Editing a nanobody against a Silvimonas acetyltransferase

A histidine lies among tyrosines and a leucine on the strands of the target, a GNAT superfamily N-acetyltransferase from Silvimonas. The binder is a nanobody, numbered sequentially rather than by an antibody scheme. All structures and outcomes here come from computation, not experiment.

Target sequence: MSAQAAFVCLPVSPADLEDLCEIRVQAMQPSLARLGRFDDARARQRFRDQFQPAFTWLISVNDTRAGFYCLIRQDKAFYLQNLYLLPAMSGQGLGSAVLQSILAQADSAGLPVHLEVLIESDAARFYERHGFAKLREDGVDLYYQRAAAVLQP

Starting binder: QVQLQESGGGLVQAGGSLRLSCAASERDDSIKYMGWFRQGPGKEREFAAAIRVIFGVTYYADSVKGRFTISRDNDKNTVYLQMNSLKPDDTAVYYCAALRAGYGDNPVDEDDYNYWGQGTQVTVSS

Folding the sequences together gives this model.
Amino acid sequence: MSAQAAFVCLPVSPADLEDLCEIRVQAMQPSLARLGRFDDARARQRFRDQFQPAFTWLISVNDTRAGFYCLIRQDKAFYLQNLYLLPAMSGQGLGSAVLQSILAQADSAGLPVHLEVLIESDAARFYERHGFAKLREDGVDLYYQRAAAVLQP
Amino acid sequence: QVQLQESGGGLVQAGGSLRLSCAASERDDSIKYMGWFRQGPGKEREFAAAIRVIFGVTYYADSVKGRFTISRDNDKNTVYLQMNSLKPDDTAVYYCAALRAGYGDNPVDEDDYNYWGQGTQVTVSS
Repeated sequence: MSAQAAFVCLPVSPADLEDLCEIRVQAMQPSLARLGRFDDARARQRFRDQFQPAFTWLISVNDTRAGFYCLIRQDKAFYLQNLYLLPAMSGQGLGSAVLQSILAQADSAGLPVHLEVLIESDAARFYERHGFAKLREDGVDLYYQRAAAVLQP
Repeated sequence: QVQLQESGGGLVQAGGSLRLSCAASERDDSIKYMGWFRQGPGKEREFAAAIRVIFGVTYYADSVKGRFTISRDNDKNTVYLQMNSLKPDDTAVYYCAALRAGYGDNPVDEDDYNYWGQGTQVTVSS
């Protein structure tokens, strides 16, 4: 029996920017140690520049901040810009549960989900297990799509 | 290599609209973002809008959100900036730019862009 975490997704405001930035940095820290390269100031500024509170949701487990994601609704697709969990919340199925909730939203809308990951990222296998397929790459990023459900007449 | 050519600038009264176009001379599949920057009289150049080429995610400076819309025609290698509800403060030279994958990764940061157009003047009269 897997320990499926009960979670809620809460809206954020512009005032949450720095707290979310810190969550992102902490979530990336294990990967940074392995790669030996992280420009902290640049990474923080990129997050601030791209922050869209209207599309960003805080993941909360037992009233404790566990992570966040940014899911942008477009005319013909969703774009999953971020999905980050704090290290203490990793490895317990929470990431899969949150992603499944996102995909259920996309299925209700009849829309695909797009995302990208760094080409040498371990995250590619995670998304592929959830039905994402690689569309292309550009030498830096892998571009993924989880197709909309197709109904046969 | 890739050359960017802006068009559609001109003189318009406050409250009016203009549509800028930026045509790339050739297709370059390594281009990750296309964007618009602007430089008003006596001011530093600043970010206005950008679009992610493959998935169409858009980014806007706060000063233009809700009034400007960036879009792209993949078949024509052309990006557009629809500018509505124009104000005198929008008066600037507008530059089209392209960000190539591996050169940079922040669509808001002009230093991450490696292809630039010549600019087109937009003047908004009161």

At the start, the binder's CDR2 loop meets the strands around that histidine, target H114, while CDR3 reaches helical target residues R42, R46 and D49. Each design edits the incumbent, the best binder so far. Residues belong to the binder unless marked as the target's.

Design 1. Do I to L at position 54 and G to P at position 102 make a tighter or looser binder in the model? Prediction: much looser. I54 in CDR2 rests against target R136 and Y143, and G102 in CDR3 grazes target V140. The variant has no reliable modelled placement. Leucine branches differently and proline restricts the backbone, so either could spoil the fit.

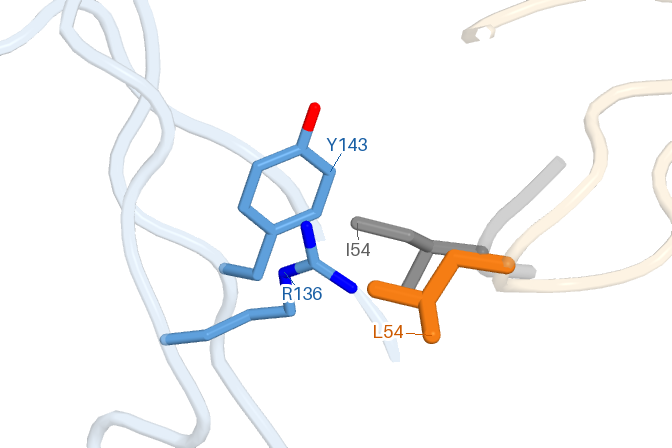
I to L at position 54 near target R136 and Y143, with the old side chain gray, the new one orange and target residues blue. These views use one predicted model apiece and draw its polar contacts as dashes; only those that persist from model to model count as bonds in the text.

Design 2. Do V to W at position 57 and P to Q at position 107 improve predicted affinity? Prediction: no, it drops. V57 lies against target Y79, whereas W57 meets target Q74. Q107 hydrogen-bonds to target Q50, which proline only brushed. However, G56 loses its backbone hydrogen bond to target Q74, and Y59 loses target Q50 and Q81. The bulky tryptophan may displace CDR2.

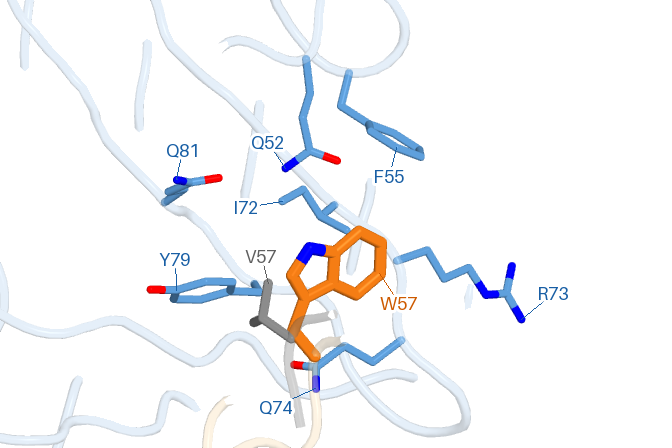
V to W at position 57, with target I72, Q74 and Y79.

Design 3. Which predicted bin fits F to L at position 55 with D to S at position 112: stronger, weaker or no change? Prediction: much weaker. F55 nestles among target Y79, H114, L135 and Y143, its backbone hydrogen-bonded to target Q74. D112 forms a salt bridge with target R42. Removing both ring and charge leaves no dependable complex, and either loss could be responsible.

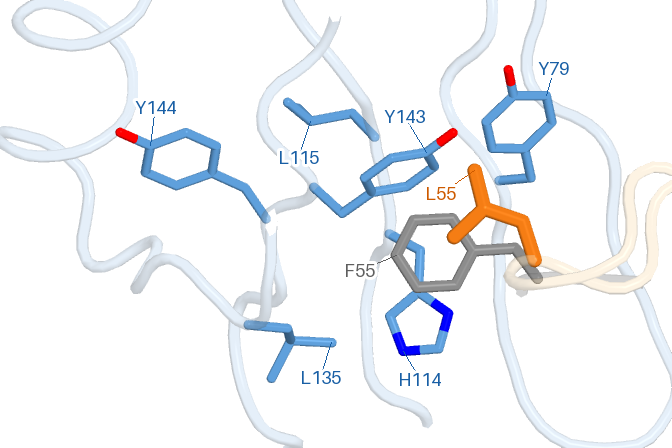
F to L at position 55, with target Y79, H114, L135 and Y143.

Design 4. Should I expect I to R at position 54 and V to F at position 57 to leave binding intact or change it? Prediction: change it, much for the worse. The model cannot place this binder with confidence. Arginine would bring positive charge beside target R136, and phenylalanine may be too large for valine's spot against target Y79.

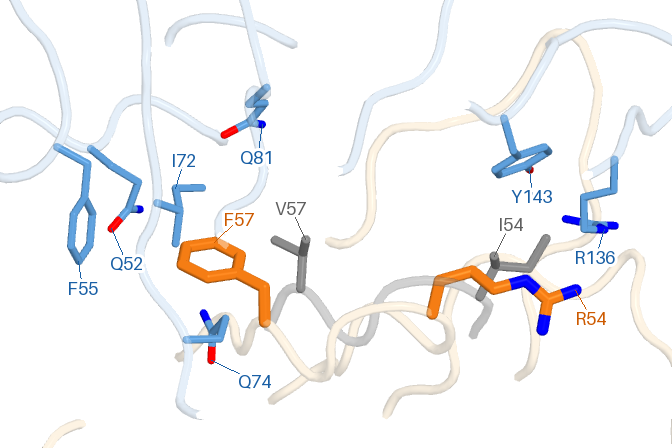
I to R at position 54 and V to F at position 57, with target I72, Q74, R136 and Y143.

Design 5. Is modelled binding worse or better with I to Q at position 54 and F to W at position 55? Prediction: worse. Q54 loses target Y143 and only skims target R136. W55 stays in the aromatic pocket but exchanges target L135 for L115 and E116. Hydrogen bonds from positions 55 and 56 to target Q74 disappear, as does Y59's to target Q81, suggesting a shifted loop.

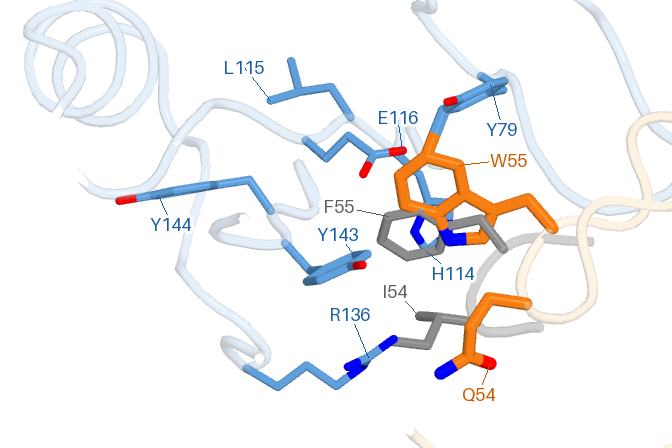
I to Q at position 54 and F to W at position 55, with target Y79, H114, R136 and Y143.

Design 6. Are Y to D at position 59 and D to E at position 112 predicted to tighten or loosen binding? Prediction: neither; it about matches the incumbent, which stays. D59 gives up tyrosine's hydrogen bond to target Q81 and most of its contact with target Q50. E112 preserves the salt bridge to target R42, and F55 gains contact with target E116. Y59's contacts thus appear dispensable, unless these other changes compensate.

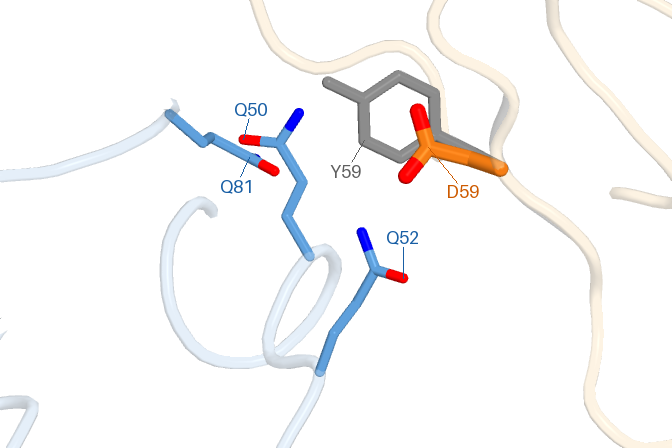
Y to D at position 59, with target Q50, Q52 and Q81.

Design 7. Could you tell me whether F to H at position 55 and A to H at position 101 improve computed affinity? Prediction: no, it falls sharply, and no credible complex emerges. Histidine is smaller and more polar than phenylalanine, which may suit the pocket at target Y79 and Y143 poorly. In CDR3, it could also crowd target D138, which the small A101 touches.

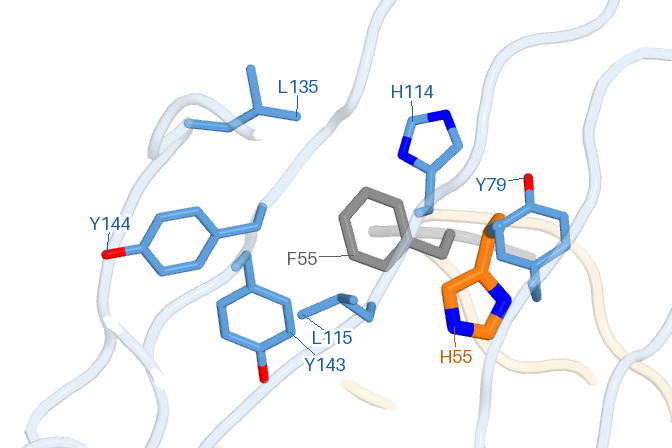
F to H at position 55, with target Y79, H114 and Y143.

Design 8. Sort F to R at position 55 with V to N at position 57: is it predicted stronger, weaker or unchanged? Prediction: much weaker. Both original side chains offer nonpolar surface to target Y79, and the variant finds no trustworthy placement. Burying a charge and an amide there would probably cost favorable interactions with water.

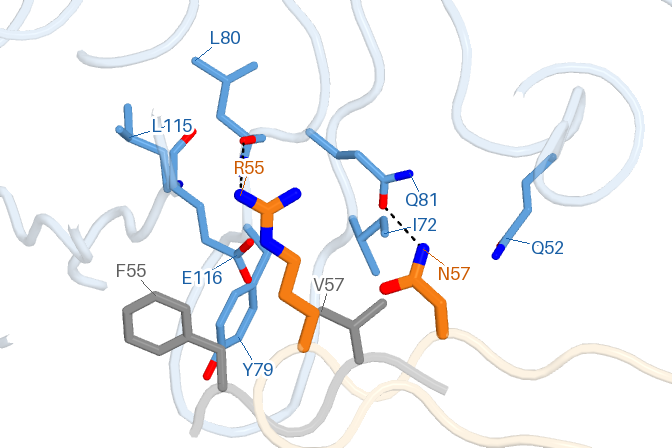
F to R at position 55 and V to N at position 57, with target I72, Y79 and E116.

Design 9. Should I expect F to M at position 55 and N to W at position 106 to preserve binding or change it? Prediction: change it, greatly for the worse, with the binder's placement uncertain. Methionine is hydrophobic but lacks a flat ring for the pocket. N106 sits against target R46 and D49, hydrogen-bonding to the latter, and tryptophan may not fit there.

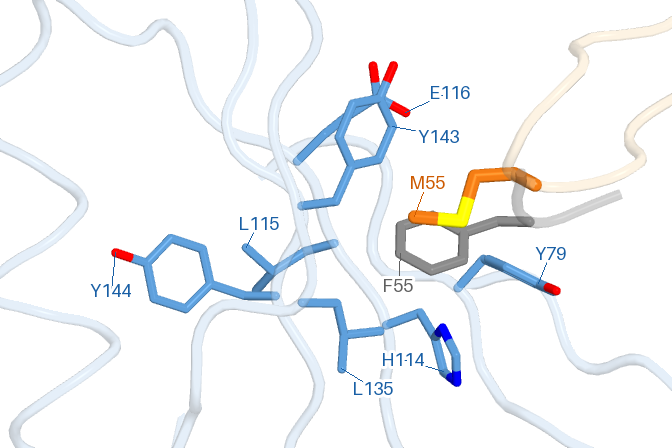
F to M at position 55, with target Y79, H114, L135 and Y143.

Design 10. Is predicted binding worse or better with S to N at position 30 and N to D at position 106? Prediction: better, and this becomes the incumbent. In CDR1, N30 lightly touches target D138, where serine had no steady contact. D106 remains against target R46 and D49, but the hydrogen bond to D49 gives way to a close like charge. Attraction to the arginine may offset that. R52 also gains contact with target Y79, and F55 with target E116, so the source of the improvement is unclear.

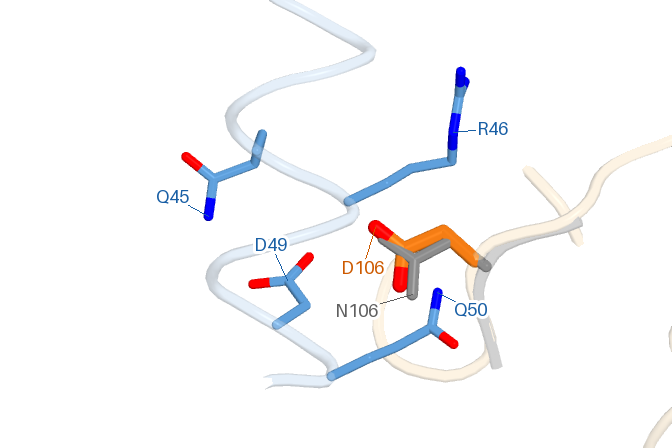
N to D at position 106, with target R46 and D49.

Design 11. Do D to T at position 105 and P to F at position 107 give a tighter or looser modelled binder? Prediction: tighter, and both edits carry forward. T105 surrenders aspartate's salt bridges to target R42 and R46, while F107 covers target D49 as well as the Q50 that proline met. G104's backbone now hydrogen-bonds to target R42, and Y103 reaches target R37. R52 trades contact with target Y79 for a salt bridge to target D141. A better seated CDR3 may outweigh the lost charge pairs.

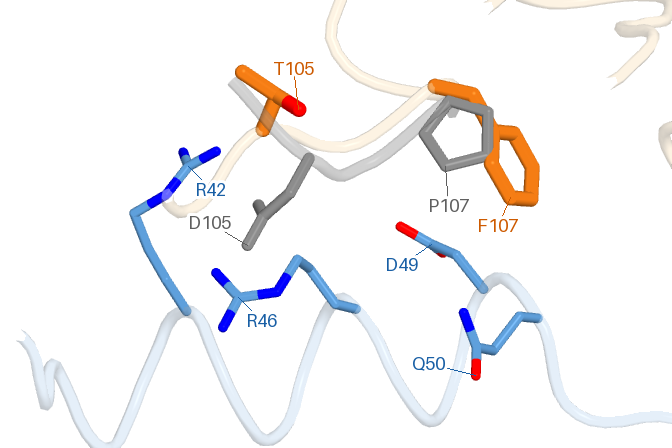
D to T at position 105 and P to F at position 107, with target R42, R46, D49 and Q50.

Design 12. Do V to A at position 108 and D to N at position 111 improve predicted affinity? Prediction: yes, and the pair joins the incumbent. A108 touches target D49 just as valine did, and position 111 has no steady target contact before or after. The contacts do not explain the gain.

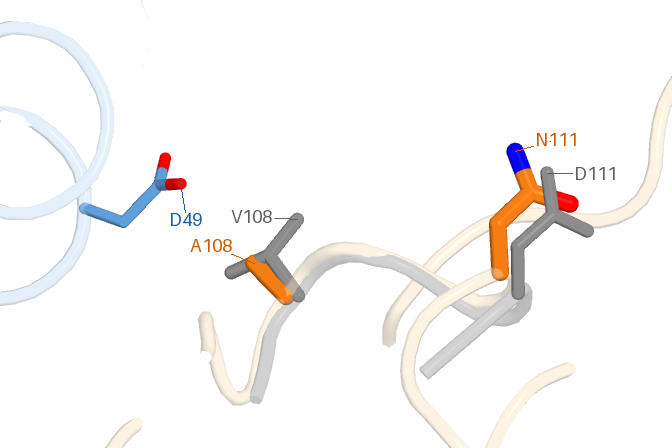
V to A at position 108 and D to N at position 111, with target D49.

Design 13. Where does the model sort F to P at position 107 with D to A at position 109: stronger, weaker or no change? Prediction: much weaker, without a convincing complex. The edits remove the ring lying over target D49 and Q50 and the salt bridge that D109 makes with target R42 in the incumbent. Together they may unseat CDR3 from the helix.

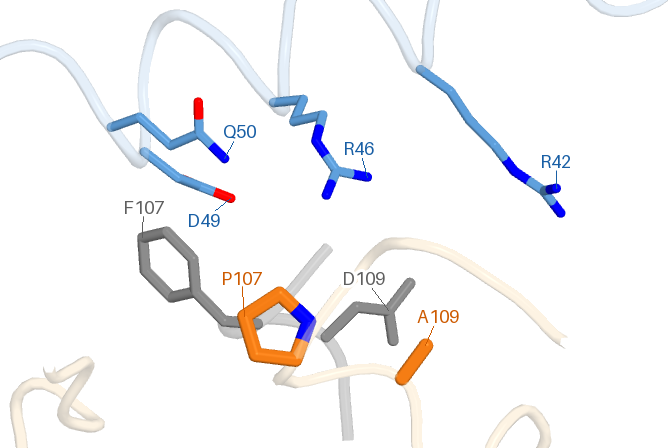
F to P at position 107 and D to A at position 109, with target R42, D49 and Q50.

Design 14. Should I expect R to L at position 52 and F to P at position 107 to leave binding intact or change it? Prediction: leave it roughly intact, so the incumbent stays. L52 contacts target Y79 in place of arginine's salt bridges to target E116 and D141, and K32 picks up E116, perhaps compensating. P107 only grazes target Q50, and Y103 loses its hydrogen bond to target R37. Tolerance of proline here points toward the loss of D109 as the trouble in design 13, without proving it.

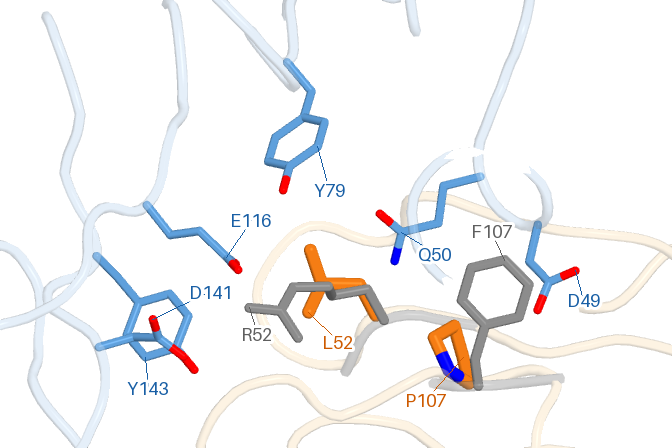
R to L at position 52 and F to P at position 107, with target Q50, Y79, E116 and D141.

Design 15. Is computed binding worse or better with F to Y at position 55 and T to S at position 105? Prediction: worse. Y55 gains a hydrogen bond to the backbone of target L115 but loses target E116 and L135. Serine, like threonine, only brushes target R42 and R46. R52's bridge to target D141 and Y103's hydrogen bond to target R37 vanish. The added hydroxyl may shift the ring at a cost its new bond does not repay.

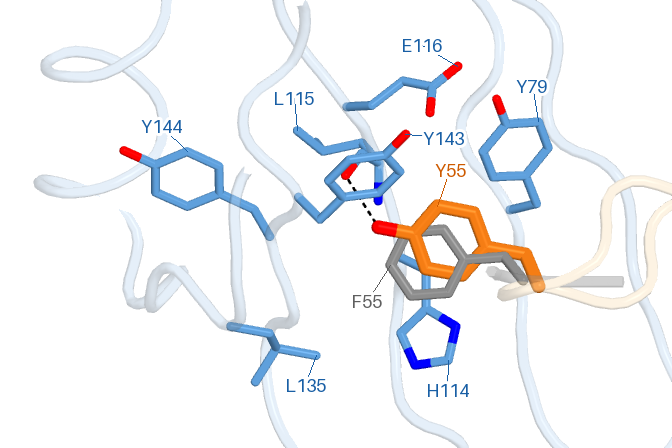
F to Y at position 55, with target L115, E116, L135 and Y143.

Design 16. Are R to P at position 52 and Y to W at position 103 predicted to tighten or loosen binding? Prediction: neither; it is about level, and the incumbent stands. P52 makes no steady contact, and K32 again takes up target E116. W103 lacks tyrosine's hydrogen bond to target R37 but keeps contact with target R37, L118 and V140 and adds target L35 and I119. The broader ring may balance the lost salt bridges.

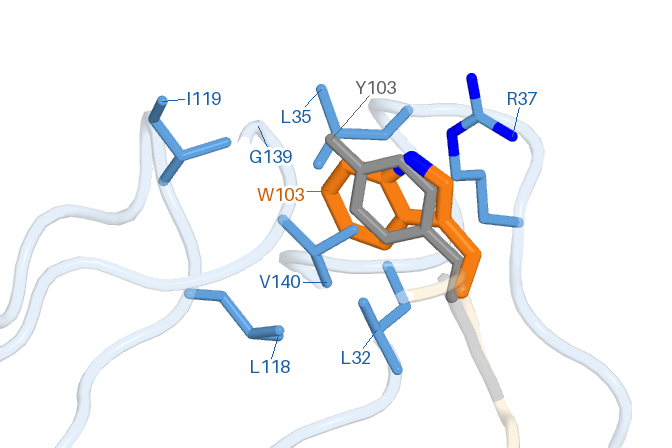
Y to W at position 103, with target L35, R37, L118, I119 and V140.

Design 17. Do Y to Q at position 103 and A to T at position 108 improve modelled affinity? Prediction: no, it drops. Q103 loses target L118 and the hydrogen bond to target R37, retaining only faint contact with target R37 and V140. T108 adds a hydrogen bond to target D49, which apparently cannot make up for the missing aromatic surface.

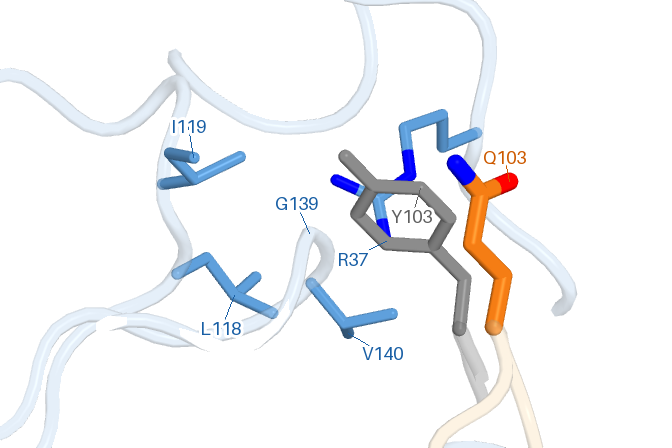
Y to Q at position 103, with target R37, L118 and V140.

Design 18. Sort G to V at position 56 with Y to L at position 59: is it predicted stronger, weaker or unchanged? Prediction: much weaker. V56 makes a backbone hydrogen bond to target Q74, which glycine only skimmed, but F55 loses its own. L59 keeps target Q50 and loses target Q81, while Y103 leaves target L118. Since design 6 tolerated losing Y59, the likelier cause is valine straining a turn that suits glycine, though no variant isolates it.

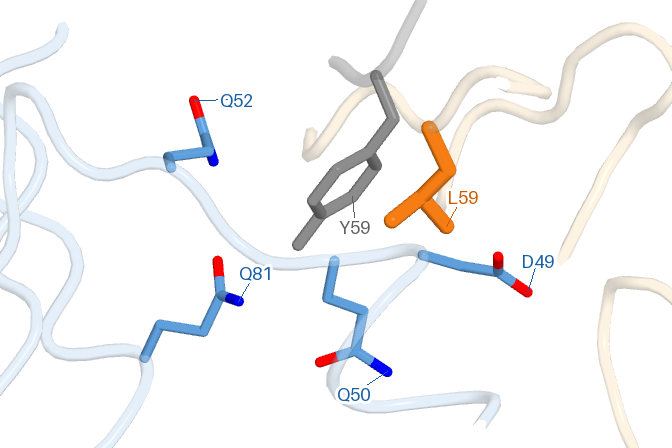
Y to L at position 59, with target Q50, Q52 and Q81.

The best binder overall is design 12, which carries N30, T105, D106, F107, A108 and N111. It is predicted to bind far better than the start, with a confidently modelled interface.

Final binder: QVQLQESGGGLVQAGGSLRLSCAASERDDNIKYMGWFRQGPGKEREFAAAIRVIFGVTYYADSVKGRFTISRDNDKNTVYLQMNSLKPDDTAVYYCAALRAGYGTDFADENDYNYWGQGTQVTVSS

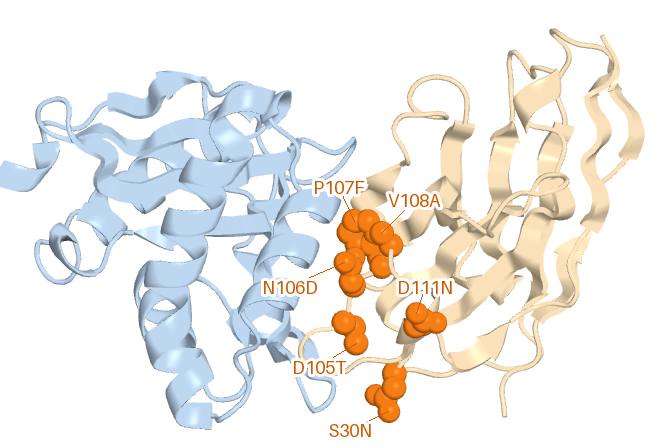
The whole final complex, with the target pale blue, the binder pale orange and side chains that differ from the start as orange spheres.

Because the edits came in pairs, preferences at single positions remain inferences. On the target's strands, the predictions favor F55 in the pocket of target Y79, H114, L135 and Y143, flanked by compact, nonpolar I54 and V57 and a flexible G56. Every design that replaced one of these four fared worse. They also favor a positive side chain near target E116 and D141, although R52 appears replaceable when K32 reaches E116. Y59 seems less critical.

In CDR3, the predictions favor a large aromatic at 103 against target R37, L118 and V140, and acidic side chains at 109 and 112 for target R42. Along the helix they favor T105 with D106, F107 and a small A108, though the ring at 107 is not indispensable. Avoid added bulk or polarity at positions 54 to 57, losing the ring at 103, and removing the acids that pair with target R42. An extra hydrogen bond is no guarantee of better predicted binding if nonpolar contact is lost along the way.